# Reshaping an antibody interface on the PID domain of JNK-interacting protein 1

The target was the PID domain of Drosophila melanogaster JNK-interacting protein 1. The site spread over several strands, a neighbouring loop and the edge of a helix, mixing aromatic, aliphatic and charged side chains.

Target sequence: KERYLLGYLGSVETLAHKGTGVVCQAVRKIVGEYGNSPTGQTCILEVSDQGLRMVDRSGPNQNKKDKKPCIDYFYSLKNVSFCAFHPRDHRFIGFITKHPTVQRFACHVFKGSESTRPVAEAVGRAFQRFYQKFIE

Starting antibody Fv: VH: QVQLVQSGAEVKKPGASVKVSCKGSGYLFRLTYSHWVRQAPGQRLEWIGEINMRNGNPKYNQKFKGRVTLTVDISASTAYMELSSLRSEDTAVYYCARDEFMTPIDIWGQGTLVTVSS VL: DVVMTQSPLSLPVTPGEPASISCRSSQSLLDIYGVNALNWYLQKPGQSPQLLIYGASNRASGVPDRFSGSGSGTDFTLKISRVEAEDVGVYYCMQTIRLPFTFGQGTKVEIK

Every structure and binding effect here was predicted by a model; none was measured. Numbering is sequential along each chain. Binder residues carry VH or VL, and unlabelled residues belong to the target.

## The strand face and the adjoining loop

The starting Fv served as the first working design. The first candidate changed VH Leu31, which lay against Ser11 and Glu13, to Lys, and VL Val35, which grazed Lys98 and Pro100, to Trp. The modelled interaction became far weaker, with no reliable pose. Either the new charge or the added bulk may have been responsible.

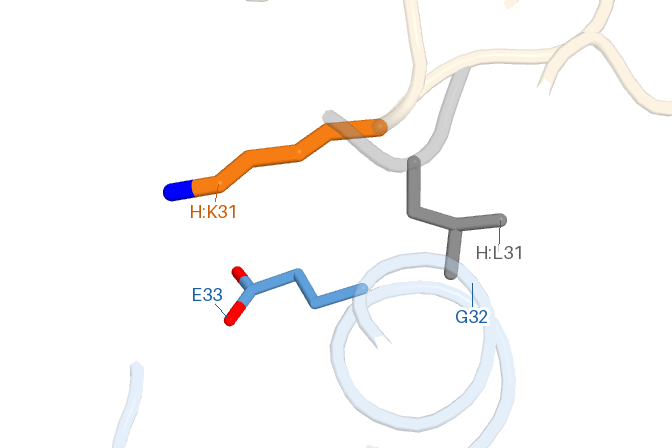
VH Leu31 to Lys near Gly32 and Glu33, with the old binder overlaid on the new pose, the old side chain gray, the new orange and target residues blue. Throughout, dashed lines are the polar contacts of just the one model drawn; the text counts only contacts that most of the models share.

Next, VL Gly55, just touching Thr101, went to Lys, and VL Phe101, resting on Val102, to Gln. Again the modelled interaction was much weaker and the pose uncertain. Lysine may not have fitted where glycine did, or Val102 may have needed its nonpolar cover.

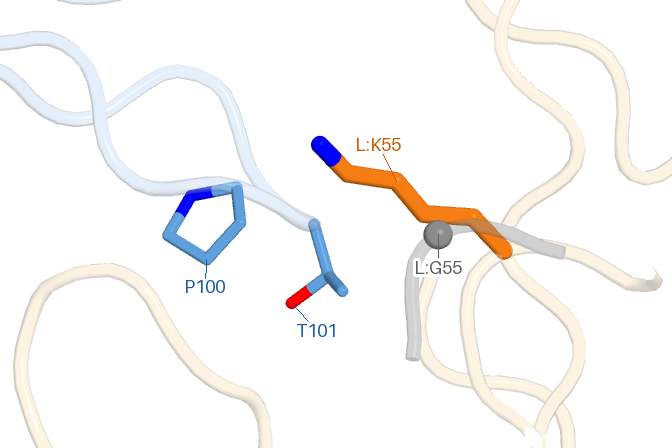
VL Gly55 to Lys, with Pro100 and Thr101.

VH Phe29 to His was paired with VH Met102 to Leu. The phenylalanine had touched Tyr8 and Met54, the methionine Tyr73, Phe74 and Tyr75. The modelled interaction probably weakened. Histidine hydrogen-bonded to Tyr34 and, through its backbone, to Tyr8, while leucine kept both tyrosines. Lost hydrophobic packing on Met54 was one possible cost.

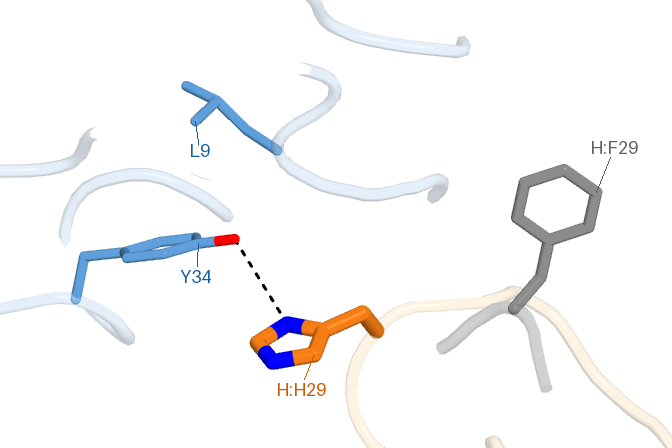
VH Phe29 to His, overlaid on the new pose, with Leu9 and Tyr34.

Another candidate changed VH Phe29 to Ser along with VH Arg30, which brushed Tyr8, to Thr. A far weaker modelled interaction followed, without a dependable pose. Serine was plausibly too small and polar to cover Tyr8 and Met54.

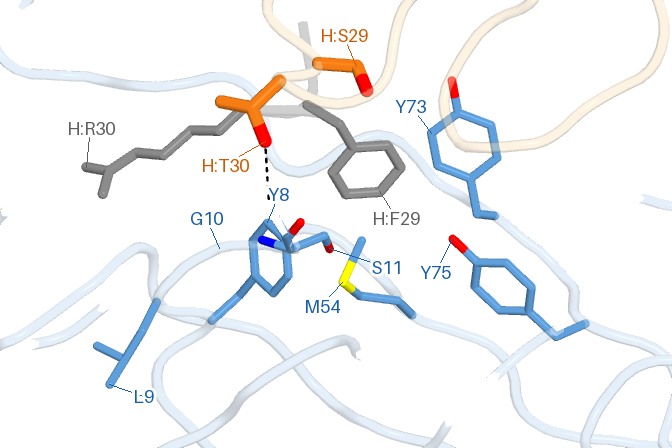
VH Phe29 to Ser and VH Arg30 to Thr, with Tyr8, Met54, Tyr73 and neighbours.

VH Tyr27, in light contact with Ile71, then became Thr, and VH Asp99 became Tyr. The aspartate, in CDR-H3, had hydrogen-bonded to His99 and formed a salt bridge with Arg104. The modelled interaction weakened sharply, leaving no trustworthy pose. A rigid ring may have crowded the target loop.

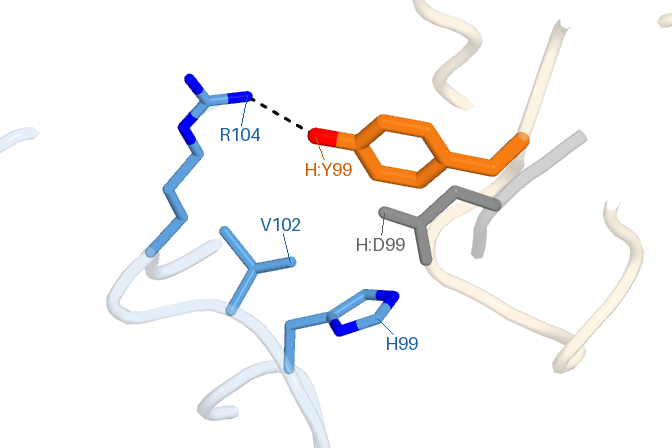
VH Asp99 to Tyr, with His99, Val102 and Arg104.

VH Leu31 to Asn and VH Asp99 to Asn came with VL Tyr33 to Trp, replacing a ring seated on Lys98, Gln103 and Phe105. This too gave a much weaker modelled interaction. With three contact positions altered and no settled pose, the cause could not be assigned.

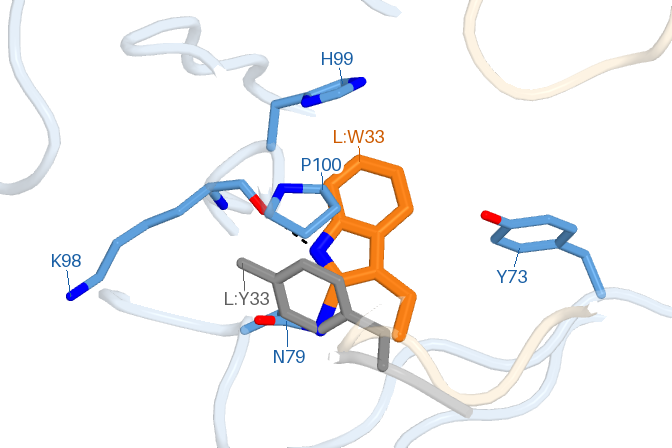
VL Tyr33 to Trp, overlaid on the new pose, with Tyr73, Asn79 and Lys98 to Pro100.

VH Phe29 to Trp was combined with VH Arg54 to Lys, whose arginine had lain on Val12 and paired with Glu33. The modelled interaction was essentially unchanged. Tryptophan extended the packing to Gln41, Asp56, Ile71 and Tyr73, while lysine bonded to the Ser11 backbone and left Glu33. Gains and losses may have cancelled, and neither change was kept.

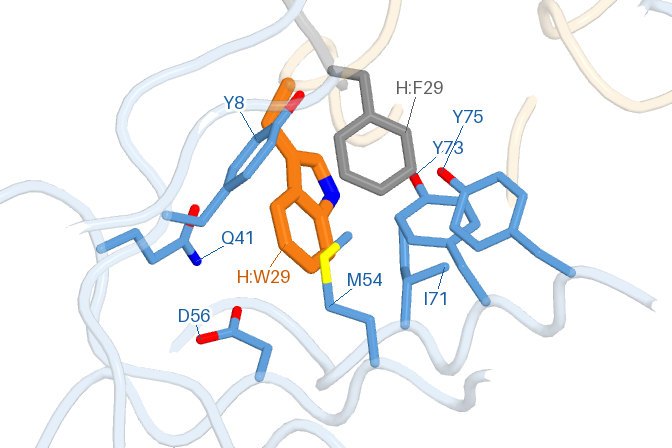
VH Phe29 to Trp, with Tyr8, Gln41, Met54, Tyr73 and neighbours.

## The target loop and the light-chain rim

The next candidate changed VH Asp99 to Met and VL Thr96 to Val. Both had made polar contacts with the target loop, the aspartate to His99 and Arg104 and the threonine to the Thr101 backbone. The modelled interaction got stronger, and this became the working design. In a shifted pose, methionine lay against His99 and Val102, and valine against Thr101 and Val102. The loop seemed to favor nonpolar cover, which avoids the cost of stripping water from polar groups. Flexible methionine may have fitted where bulky tyrosine and polar asparagine had not, although none was tested alone.

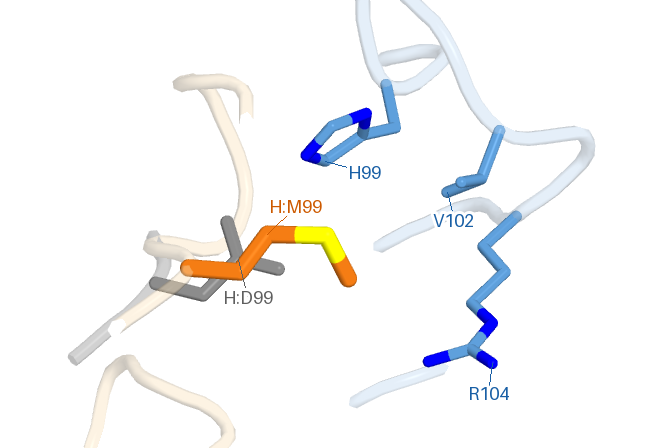
VH Asp99 to Met, with His99, Val102 and Arg104.

In CDR-L1, VL Tyr33, on Lys98, Gln103 and Phe105, went to Phe, and VL Val35, skimming the loop, to Ile. The modelled interaction held level, so the working design stood. Phenylalanine touched His17, Lys98 and Phe105, and isoleucine stayed peripheral, suggesting that the tyrosine hydroxyl was dispensable.

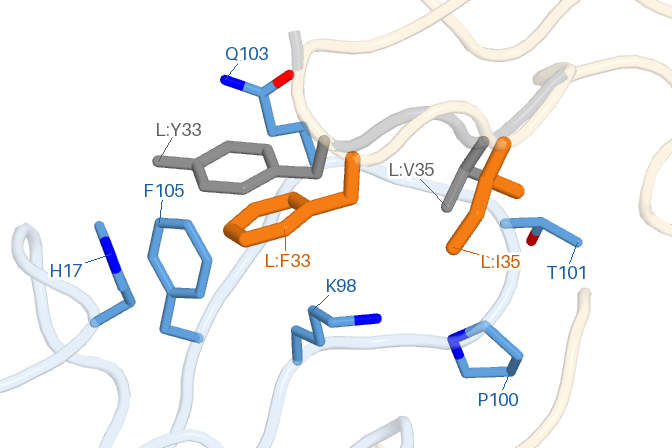
VL Tyr33 to Phe and VL Val35 to Ile, with His17, Lys98, Phe105 and nearby loop residues.

VH Arg30 to Thr and VL Ile97 to Arg altered two residues then lacking any steady target contact. The result was a stronger modelled interaction, and both were carried forward. Threonine still made no steady contact and arginine only grazed Gln103, so the contacts did not explain the gain.

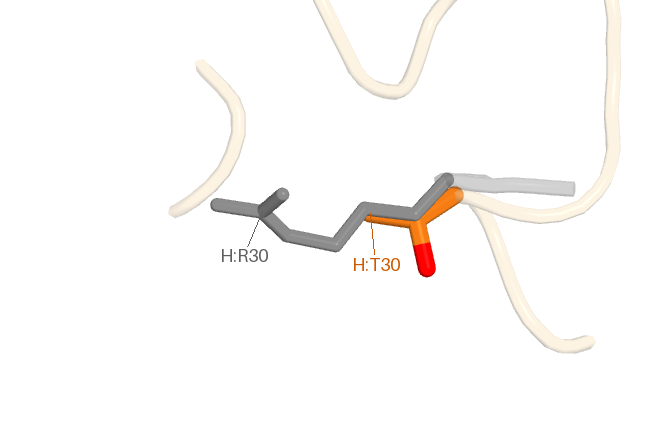
VH Arg30 to Thr, with no target residue near enough to draw.

Then came VH Tyr27 to Met, VH Leu31 to Phe and VL Tyr33 to Gln. The first had brushed Pro69 and Tyr73, the second rested on Tyr73, and the third covered His17, Lys98, Gln103 and Phe105, with a hydrogen bond to His17. The modelled interaction got weaker. Phenylalanine added Tyr8 and Met54, but glutamine lost His17 and Gln103, perhaps because that patch needed a broad ring.

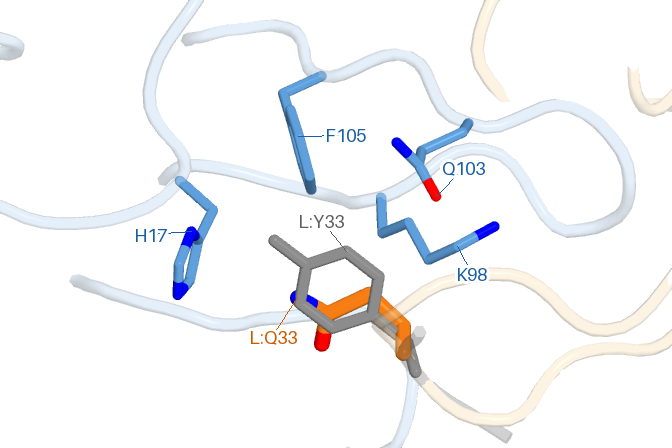
VL Tyr33 to Gln, with His17, Lys98, Gln103 and Phe105.

VH Tyr27 to Met recurred with VH Met102 to Gly, removing a side chain that touched Tyr75, Asn79, Thr97 and Lys98. The modelled interaction stayed about the same, and neither change was retained. Glycine made a backbone hydrogen bond to Tyr73, and VH Phe29 gained packing on Tyr8, Gln41 and Met54, which may have compensated.

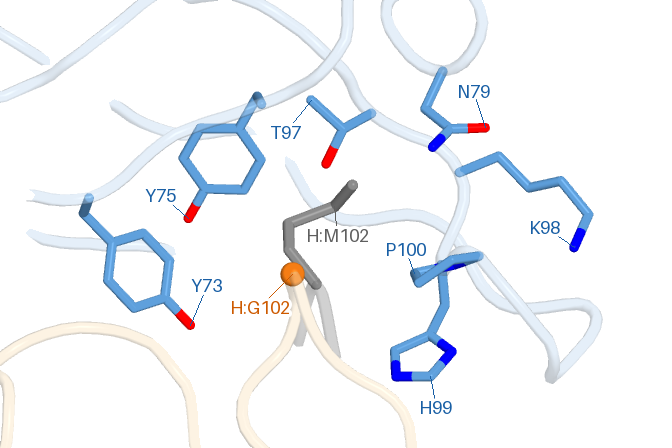
VH Met102 to Gly, with Tyr73, Tyr75, Asn79 and Thr97 to Pro100.

VH Arg54, on Val12 and Glu33, was changed to Tyr, and VL Tyr33, on the patch around Phe105, to Ile. This weakened the modelled interaction. The Fv took a different pose, with tyrosine near Gln128 and isoleucine on Phe130. Losing both salt bridge and ring may have unseated it.

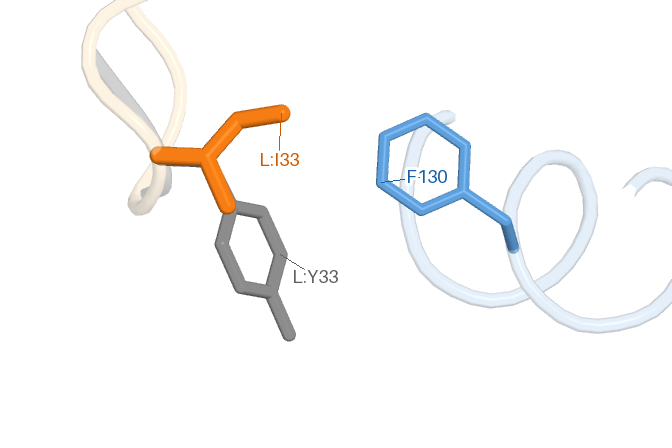
VL Tyr33 to Ile, overlaid on the new pose, with Phe130.

VL Asp31, barely reaching Gln103, went to Tyr, while VL Phe101, on Val102, went to Glu. The modelled interaction was far weaker, even though tyrosine hydrogen-bonded to the backbone of His99, Thr101 and Val102. Glutamate hardly touched Val102, and VL Tyr33 lost Gln103 and Phe105. As with the earlier glutamine, a polar replacement for VL Phe101 was a likely culprit.

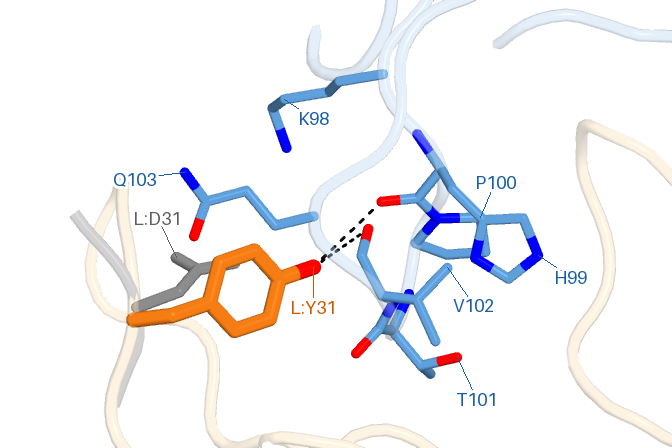
VL Asp31 to Tyr, with the target stretch from Lys98 to Gln103.

## Around Tyr73, His17 and Glu13

VH Leu28 to Thr, VH Glu100 to Ser and VL Tyr33 to Phe came together. Leucine had lain on Pro69, Ile71 and Tyr73, glutamate had hydrogen-bonded to Tyr73, and the VL tyrosine to His17. The modelled interaction strengthened, and all three entered the working design. Threonine only skimmed Tyr73, serine preserved a backbone bond to His99, and phenylalanine kept the ring's packing. Contacts were mostly lost, so the reason was unclear, though burying less charge or one less aromatic hydroxyl might have helped.

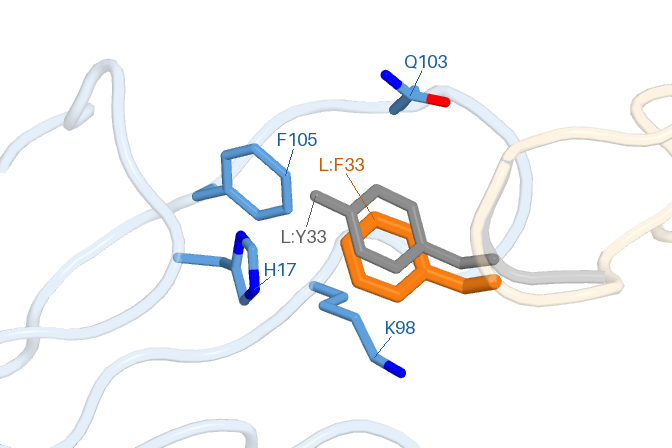
VL Tyr33 to Phe, with His17, Lys98, Gln103 and Phe105.

VH Asn55, without a steady partner, and VH Thr103, bonded through its backbone to His99, each became Ser. No real difference appeared in the modelled interaction, and the working design remained. The His99 bond survived, as expected for a main-chain contact.

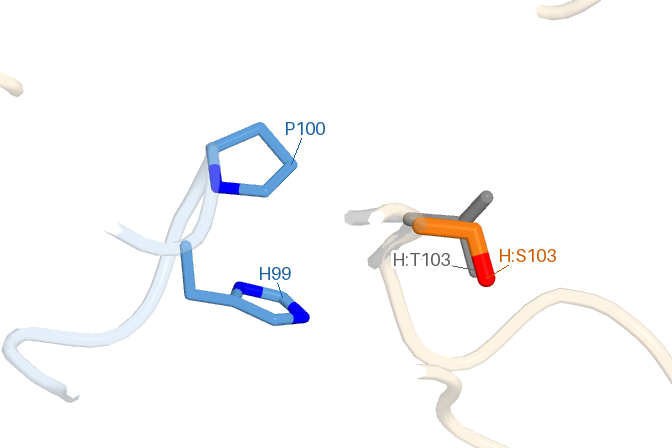
VH Thr103 to Ser, with His99 and Pro100.

VH Asp106, which had no lasting target contact, went to Leu, and VL Val35, grazing Pro100 and Thr101, to Ile. The modelled interaction was probably weaker. Isoleucine reached Lys98, but Glu13 lost its hydrogen bond from VH Asn52 and its packing with VH Tyr33. Since the isoleucine had been tolerated before, the aspartate may have supported CDR-H3 indirectly.

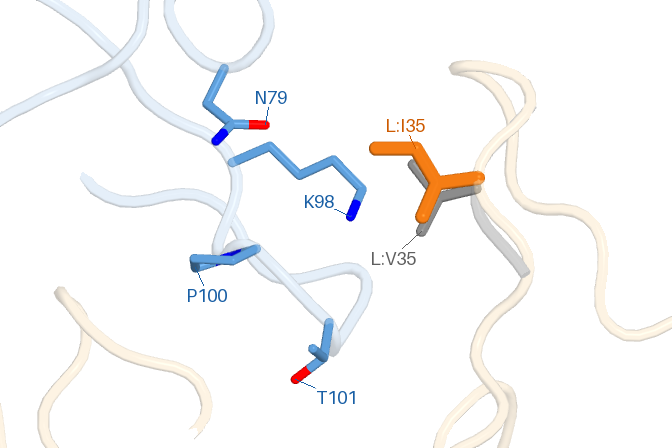
VL Val35 to Ile, with Asn79, Lys98, Pro100 and Thr101.

VL Val35 to Ile was also paired with VH Met102 to Leu, whose methionine now rested on Tyr75 and Thr97. The modelled interaction barely moved, and the pair was not adopted. Leucine lay on Tyr73 and Tyr75 and isoleucine remained marginal, apparently an even exchange of nonpolar contacts.

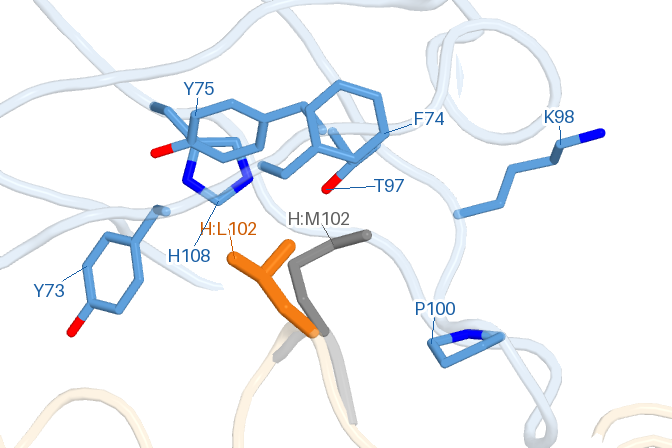
VH Met102 to Leu, with Tyr73, Tyr75, Thr97 and neighbours.

VH Tyr33, hydrogen-bonded to Glu13, was changed to Ala, VL Phe33, on the His17 and Phe105 patch, to Glu, and VL Arg97, near Gln103, to Ser. The modelled interaction became much weaker. Alanine made no steady contact, VH Asn52 also let go of Glu13, and glutamate kept only Lys98 and Phe105. Serine still brushed Gln103, so removing the two rings was the likelier cause.

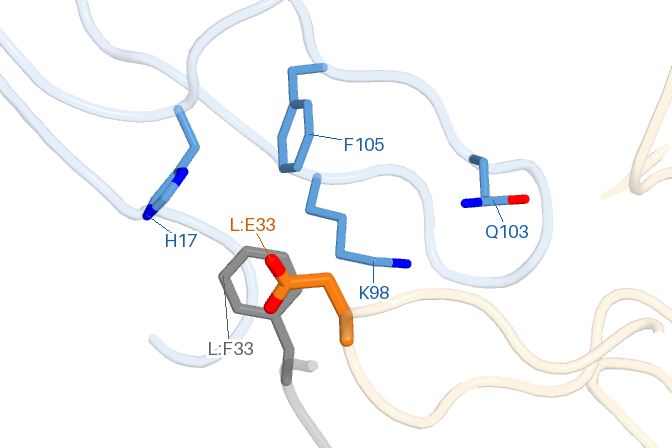
VL Phe33 to Glu, with His17, Lys98, Gln103 and Phe105.

## The whole interface

The best design carried VH Leu28 to Thr, VH Arg30 to Thr, VH Asp99 to Met, VH Glu100 to Ser, VL Tyr33 to Phe, VL Thr96 to Val and VL Ile97 to Arg. Its modelled interaction was far stronger than the starting one, and its interface was confidently predicted.

Final design: VH: QVQLVQSGAEVKKPGASVKVSCKGSGYTFTLTYSHWVRQAPGQRLEWIGEINMRNGNPKYNQKFKGRVTLTVDISASTAYMELSSLRSEDTAVYYCARMSFMTPIDIWGQGTLVTVSS VL: DVVMTQSPLSLPVTPGEPASISCRSSQSLLDIFGVNALNWYLQKPGQSPQLLIYGASNRASGVPDRFSGSGSGTDFTLKISRVEAEDVGVYYCMQVRRLPFTFGQGTKVEIK

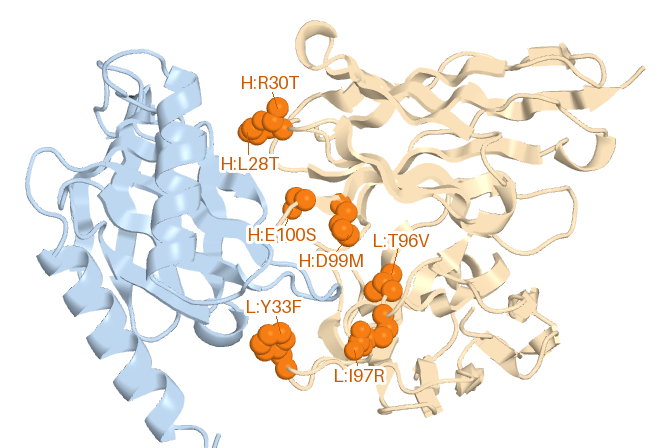
The final complex, with the target pale blue, the binder pale orange and the changed side chains as orange spheres.

Because changes always came in groups, preferences at single positions remained inferences. The predictions favored nonpolar cover for the target loop from His99 to Val102, supplied by VH Met99, VL Val96, VL Phe101 and the ring of VL Tyr54, with backbone hydrogen bonds from CDR-H3 to His99. They favored a Phe or Tyr ring at VL position 33 against His17, Lys98, Gln103 and Phe105, and retained VH Leu31 and VH Phe101 as hydrophobic contacts on the strands.

Charged target residues kept polar partners: VH Tyr33 and VH Asn52 for Glu13, VH Arg54 for Glu33, and VH Glu50 for Arg104. VH position 102 was comparatively forgiving. The predictions disfavored candidates that put polar residues at VH position 31 or VL position 101, or stripped the ring from position 33 of either chain, even when new contacts appeared elsewhere.